The site on this target, a bacterial four-helix bundle protein, posed a problem of mixed chemistry. Leucines, isoleucines and a valine lay on its helices among lysines and glutamates, so a binder had to cover nonpolar surface while accommodating charges of both signs.

Target sequence: MKTERKNINRGFKRLNVWKDSVLLYILAYKIFGKFPFELKKIAANNIDAAHSISRNIAEGYCRRSLKEYLNHLNIALGSCGEFHSCYESCMQAEQISEEEYEELDVLHYKVENQLLKLIESLQRKQKGGQWKNTFPVE

The starting binder was a nanobody, numbered here sequentially along its chain: QVQLQESGGGLVQPGGSLRLSCAASGDTSSINSMGWYRQSPGKQRELVATILLSGITAHVYSVKGRFTISRENAKNAWYLQMNSLKPEDTGVYYCHAMTIDGGDSWGQGTQVTVSS

Structure prediction before any mutation:
């Protein structure tokens, strides 16, 4: 039986928003990865935008301070907006089906709301002084 | 509101097979995706497999090639075929639905135990 590798920085894997953002990335990969050769740059950009959400959540989690964590979560929120524009544009250009759009949009909506709630929760901790940095900054 | 009920769990030897079933009732037209999660003692609930209305599936890497998710067109049932079972697959398996409002519905769970 393989021992699970754990430390404080690997805690981002327990965040529901991170887990669901990875599922959103998988969905984006499967939908946009089927685009024909002439659309490969669009597909790569769309997939990257989805992937950026989970990357910034994890990066922020691993920062030393709450201020830095919130900064990266705001970048992740910006990536949510970028990805939303990506799949909305593809729907209007008839490059994805209404069913594919709906599947993307429902999961994206869930992730976006989870991210907004996480940001709000951390902002309250910032105002209340309830956050301790993972390690002393020296 | 969507109600979910699992069946098909049990005790099986390593290398064996089980088929889990999920029955959905209530507002099943609101279901956007269908899935299975599992929870081992002392661990968080983790995704095992999901299937979307389009037929797109995703599986966690540890079960890829061994587990297959499928569903009924009517959104009232979906299944997890589990082959080549290993002791690390032991846990409580929950069926899951995501609804069009981004919400989650969960079953009560069914125990799967893989032991010699």
């Amino acid at each position: 039986m393989k021992t699970e590798r754990k430390n404080i920085n690997r805690g981002f894997k327990r965040l529901n928003v991170w887990k669901d953002s990875v599922l959103l990335y998988i969905l984006a990969y499967k939908i946009f990865g089927k685009f024909p050769f002439e659309l490969k740059k669009i597909a790569a950009n769309n997939i990257d935008a989805a992937h950026s959400i989970s990357r910034n959540i994890a990066e922020g989690y691993c920062r030393r301070s709450l201020k830095e964590y919130l900064n990266h979560l705001n970048i992740a929120l910006g990536s949510c907006g970028e990805f939303h524009s990506c799949y909305e544009s593809c729907m209007q250009a008839e490059q994805i089906s209404e069913e594919e759009y709906e599947e993307l949009d429902v999961l994206h909506y869930k992730v976006e709301n989870q991210l907004l709630k996480l940001i709000e929760s951390l902002q309250r901790k910032q105002k209340g002084g309830q956050w301790k940095n993972t390690f002393p900054v020296e | 509101q969507v109600q979910l009920q699992e069946s098909g769990g049990g005790l099986v030897q390593p290398g064996g097979s089980l088929r889990l079933s999920c029955a959905a009732s209530g507002d099943t037209s609101s279901i956007n995706s269908m899935g299975w999660y599992r929870q081992s003692p002392g661990k968080q609930r983790e995704l095992v497999a999901t299937i979307l209305l389009s037929g797109i599936t995703a599986h966690v890497y540890s079960v890829k090639g061994r587990f297959t998710i499928s569903r009924e067109n009517a959104k009232n049932a979906w299944y997890l075929q589990m082959n080549s079972l290993k002791p690390e697959d032991t846990g409580v398996y929950y069926c899951h639905a995501m609804t069009i409002d981004g919400g989650d519905s969960w079953g009560q769970g069914t125990q799967v135990t893989v032991s010699s």

The structures and binding effects described here all came from models, and experiments might find otherwise. Each variant was made from the incumbent, the best design up to that point, and compared with it.

## A58I

With A58I in CDR2, predicted affinity rose sharply. Ala58 had only grazed the target's Leu23, Ile26 and Lys30, whereas isoleucine rested against all three. The larger side chain probably buried nonpolar surface that a methyl group could hardly reach, outweighing a lost backbone hydrogen bond between binder Ser54 and target Glu99. This variant became the incumbent.

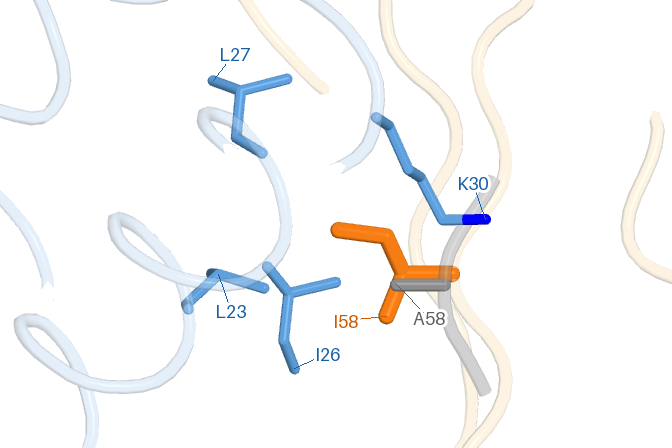
A58I beside Leu23, Ile26, Leu27 and Lys30, with the old side chain gray, the new one orange and target residues blue. Each close-up shows one of several predicted models, with close polar atoms joined by dashes; some don't hold up in repeat predictions, and the text doesn't count them.

## S54V+I58L+D101P

The S54V+I58L+D101P variant was predicted to bind far more weakly, and it could not be placed reliably on the target. Valine removed the Ser54 hydroxyl that had hydrogen-bonded to target Glu103, leucine changed the branching at position 58, and proline constrained CDR3 near target Tyr109. Any of these could have been responsible.

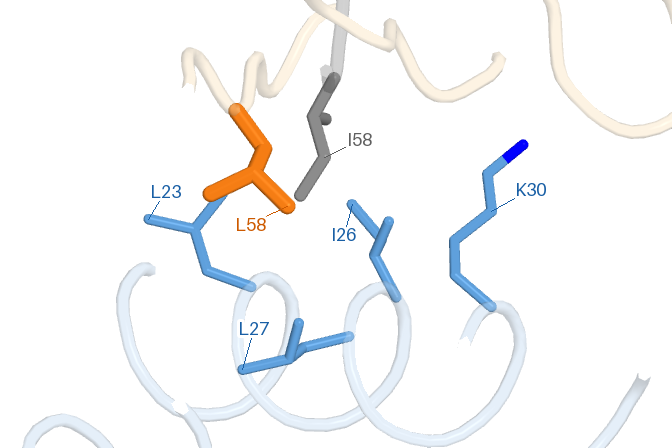
I58L with target Leu23, Ile26, Leu27 and Lys30.

## G102V

G102V, in CDR3, was expected to reduce affinity. Glycine had made only glancing contact with target Val106 and Lys110, while valine pressed against both and against Tyr109. Binder Ser54 lost its packing with target Glu99. The added contact brought no benefit, perhaps because the loop needed glycine's flexibility or small size.

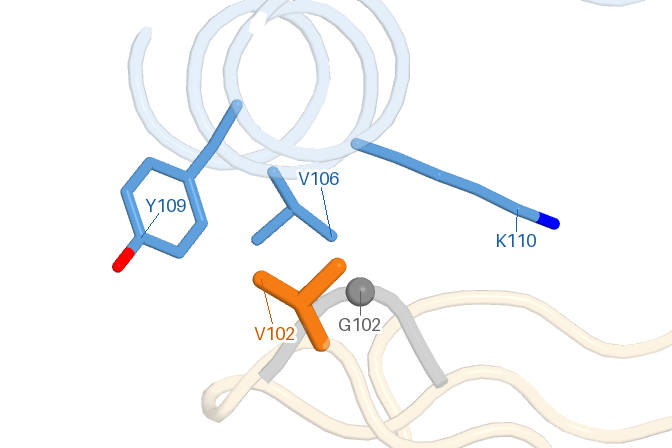
G102V with target Val106, Tyr109 and Lys110.

## N32T+T57A+D101N

Predicted affinity fell with N32T+T57A+D101N. In CDR1, threonine kept the contact Asn32 had made with target Val106, and position 101 stayed at the margin of target Tyr109. The clearest change was at position 57, whose backbone hydrogen bond to target Lys30 gave way to a faint contact, but the three effects could not be separated.

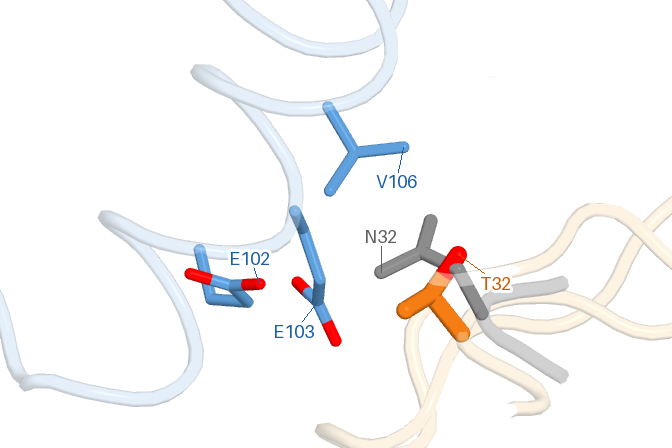
N32T with target Glu102, Glu103 and Val106.

## L53D+T57Y+I58Q

L53D+T57Y+I58Q was predicted to bind much worse, and no dependable binding arrangement emerged. Leu53 had formed a backbone hydrogen bond to target Glu103, so aspartate there may have brought like charges together. Glutamine put a polar amide where Ile58 had covered nonpolar surface, and tyrosine added bulk near target Lys30. None was tested alone.

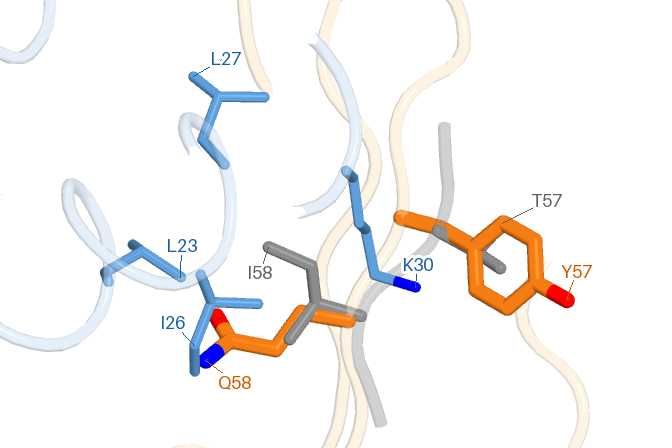
I58Q and T57Y, laid onto the earlier design's pose, with target Leu23, Ile26, Leu27 and Lys30.

## I56D

The CDR2 replacement I56D lowered predicted affinity. Ile56 had lain against the target's Leu27, Lys30 and Ile31. Aspartate gave up those contacts for a salt bridge with target Lys34, and binder Ser54 lost its packing with target Glu99. An ion pair competing with water was probably poor compensation for uncovering a hydrophobic patch.

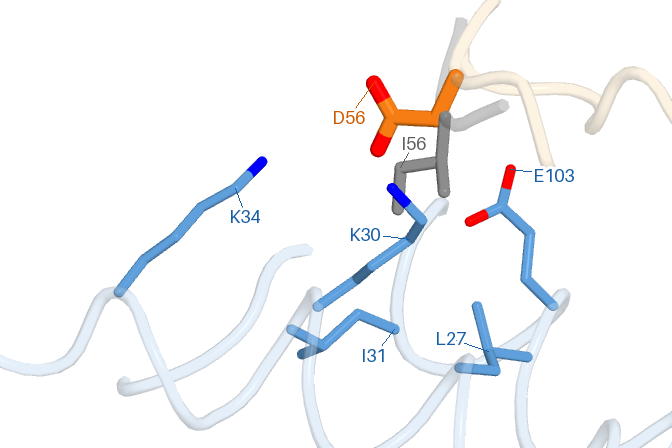
I56D with target Leu27, Lys30, Ile31, Lys34 and Glu103.

## D104F

A large drop in predicted affinity followed D104F, and the binder's placement became uncertain. Asp104 in CDR3 had formed a salt bridge with target Lys110, which an uncharged ring could not replace. That pair probably helped anchor the loop, although the added bulk may also have mattered.

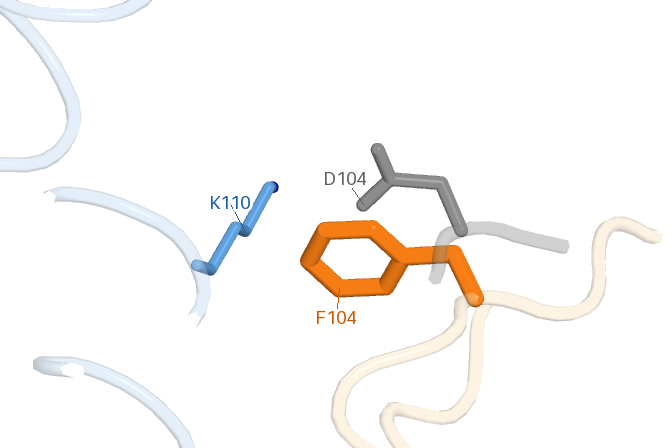
D104F with target Lys110.

## L52R

L52R was expected to reduce affinity greatly, and it left no trustworthy model of the complex. Leu52 in CDR2 had sat against target Leu27 and Glu103. Arginine might in principle have paired with the glutamate, but the result suggested that a long, charged side chain was ill-suited to this partly nonpolar spot.

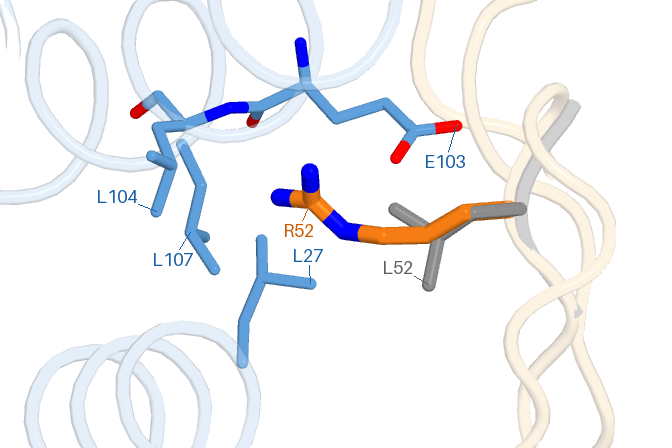
L52R, laid onto the earlier design's pose, with target Leu27, Glu103, Leu104 and Leu107.

## G102L

With G102L, the binder was predicted to bind far more weakly. Like valine, leucine made fuller contact than glycine with target Val106, Tyr109 and Lys110. Binder Leu47 reached target Leu23 and Ser54 regained its backbone bond to target Glu99, but binder Met98 came away from target Leu107. The larger side chain had done more harm, which suggested that bulk here disturbed the seating of CDR3.

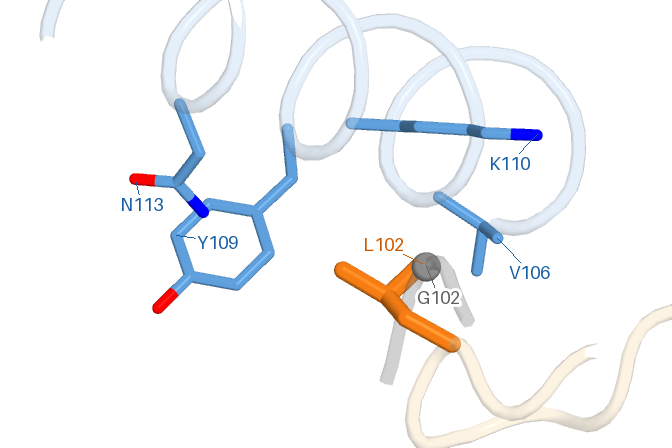
G102L with target Val106, Tyr109, Lys110 and Asn113.

## S54H+T57Y+I100S

Predicted affinity fell steeply with S54H+T57Y+I100S. Histidine kept the backbone bond to target Glu103 and leaned on that residue, but lost serine's side-chain hydrogen bond and its contact with Glu99. Tyr57 lacked the backbone bond to target Lys30, and position 100 remained peripheral. Binder Ile56 also left target Leu27 and Ile31, and binder Gln44 lost its hydrogen bond to target Lys19. The damage was widespread and could not be assigned to one replacement.

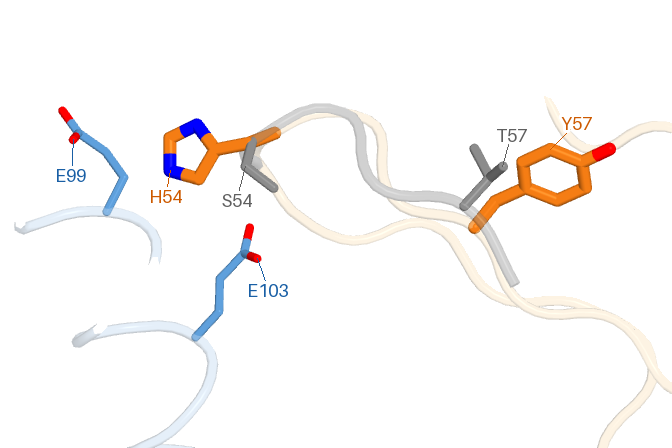
S54H and T57Y with target Glu99 and Glu103.

## M98Y

The M98Y variant was predicted to bind far worse. Met98 in CDR3 had fitted against target Val106, Leu107 and Lys110. Tyrosine kept the latter two, reached Leu23 and hydrogen-bonded to Asp20, but abandoned Val106, while binder Ile56 lost target Leu27 and Ile31. The rigid ring may have upset the fit of CDR2 in a way that flexible methionine did not.

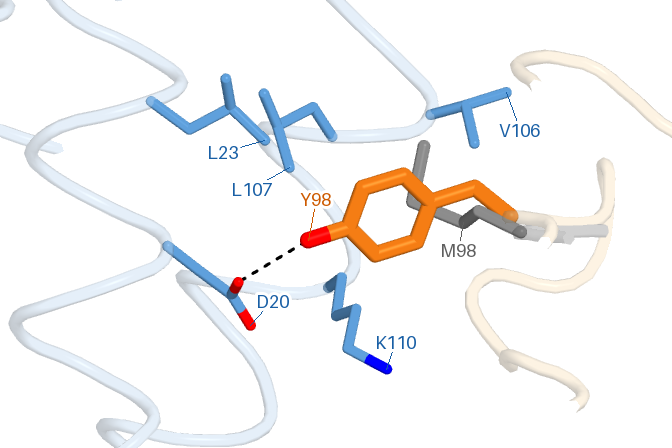
M98Y with target Asp20, Leu23, Val106, Leu107 and Lys110.

## I58W

I58W was expected to reduce affinity substantially. The binder shifted, and tryptophan met target Lys19 and Leu23 instead of Leu23, Ile26 and Lys30. Framework Tyr37 gained a hydrogen bond to target Lys110, and Arg45 and Leu47 gained backbone bonds to target Asn16. However, binder Gln44 lost target Arg14 and Lys19, and Ser54 lost Glu99. The indole was apparently too large for the space isoleucine had filled.

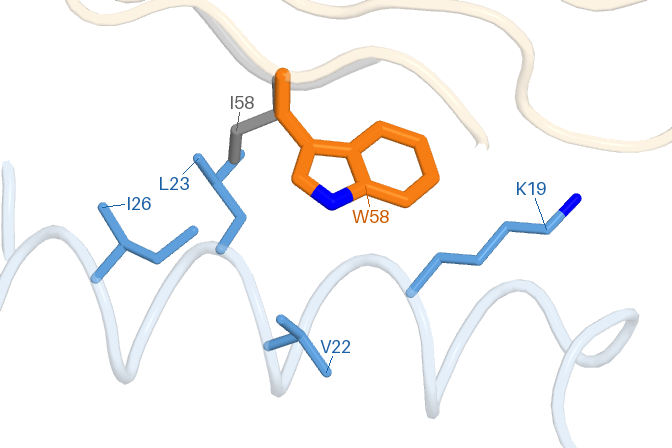
I58W with target Lys19, Val22, Leu23 and Ile26, the old binder laid onto the new pose.

## L52F

L52F was expected to enhance affinity. Phenylalanine met the same target residues as leucine, Leu27 and Glu103, while binder Ser54 lost its packing with target Glu99. Those contacts did not account for the gain, though a broad, uncharged ring may have covered the surface more fully. The variant became the incumbent.

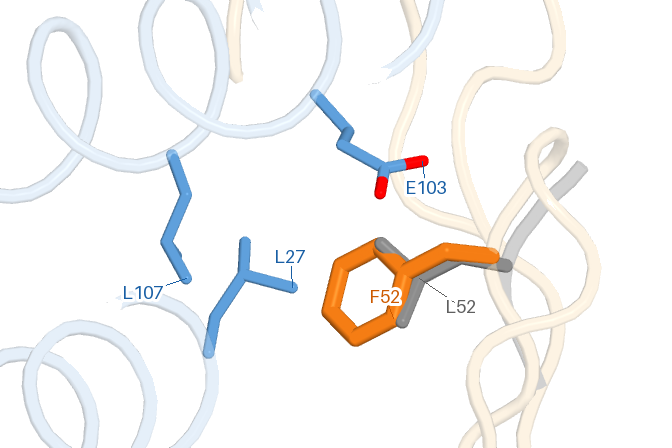
L52F with target Leu27, Glu103 and Leu107.

## N32V+I100R+G103E

N32V+I100R+G103E was predicted to bind more tightly. Val32 added target Glu103 to the existing Val106 contact. Arg100 formed a salt bridge with target Glu102, which isoleucine had only brushed, while the binder's new Glu103 made no lasting contact. Binder Phe52 gained target Leu107, and Leu53 gained target Glu99 and Glu102. Binder Thr57 lost its backbone bond to target Lys30, and Met98 lost target Lys110. The ion pair and the wider packing were both plausible contributors, but neither was isolated. All three replacements were carried forward in the new incumbent.

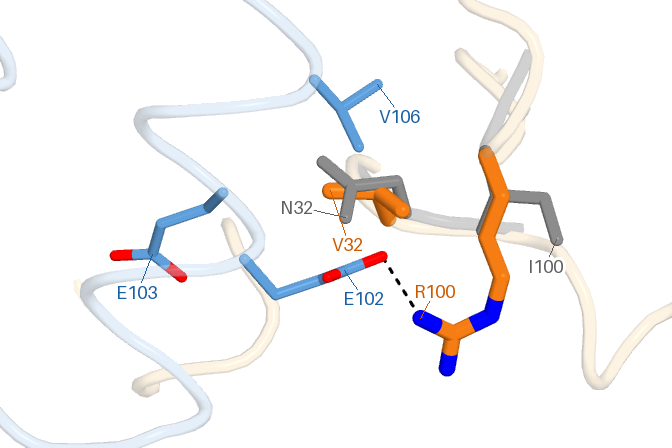
N32V and I100R with target Glu102, Glu103 and Val106.

## F52W

F52W left predicted affinity essentially unchanged. Both rings lay against target Leu23, Leu27, Glu103 and Leu107, so the position seemed to have room for the larger one without rewarding it. The incumbent kept Phe52.

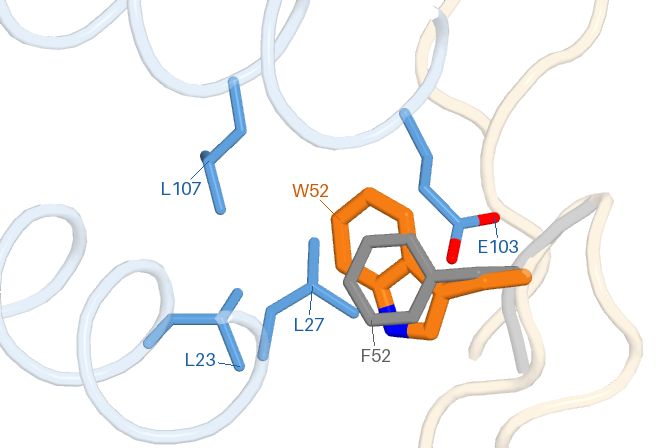
F52W with target Leu23, Leu27, Glu103 and Leu107.

## I56V

The I56V variant was predicted to bind about as well as the incumbent. The shorter side chain held target Leu27 and Lys30 but no longer reached Ile31. Binder Ser54 gained contact with target Glu100, and Thr57 recovered its backbone bond to target Lys30, which may have offset that loss. Ile56 was retained.

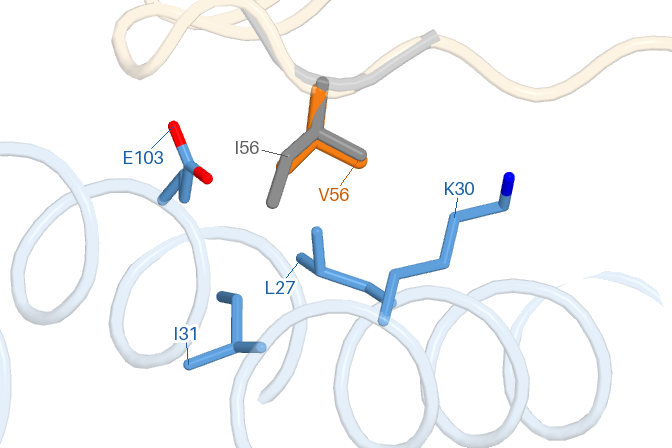
I56V with target Leu27, Lys30, Ile31 and Glu103.

## What the predictions favored

The best design carried N32V+L52F+A58I+I100R+G103E. It had a confidently modelled interface and was predicted to bind far better than the starting nanobody.

Final sequence: QVQLQESGGGLVQPGGSLRLSCAASGDTSSIVSMGWYRQSPGKQRELVATIFLSGITIHVYSVKGRFTISRENAKNAWYLQMNSLKPEDTGVYYCHAMTRDGEDSWGQGTQVTVSS

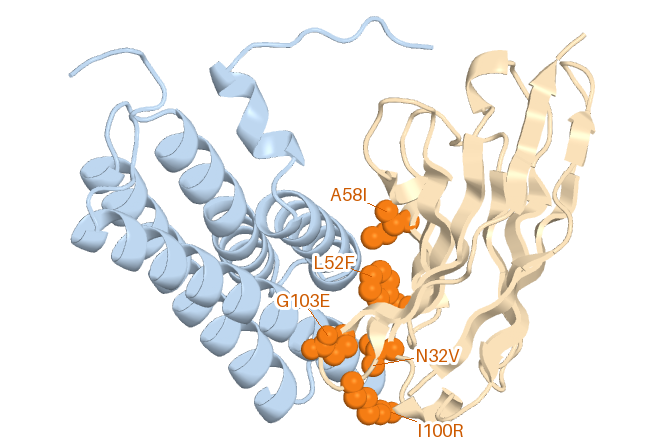
The final complex, with the target pale blue, the binder pale orange and side chains that differ from the start as orange spheres.

The predictions favored well-fitted nonpolar side chains over the target's Leu23, Ile26, Leu27, Ile31, Val106 and Leu107. On the binder, that meant isoleucine at 58, phenylalanine or tryptophan at 52, isoleucine or valine at 56, and methionine at 98.

Polar contacts surrounded this patch. Binder Asp104 paired with target Lys110 and, with less direct support, Arg100 with target Glu102 and Ser54 with target Glu103. Framework Gln44 met target Arg14 and Lys19, while Tyr61 and Glu88 touched the target's N-terminus, but these three were never varied.

The predictions argued against arginine at binder position 52, aspartate at 56, tryptophan at 58, tyrosine at 98, phenylalanine at 104, and bulk in place of Gly102. A new contact was generally not worth having if it displaced the existing hydrophobic packing.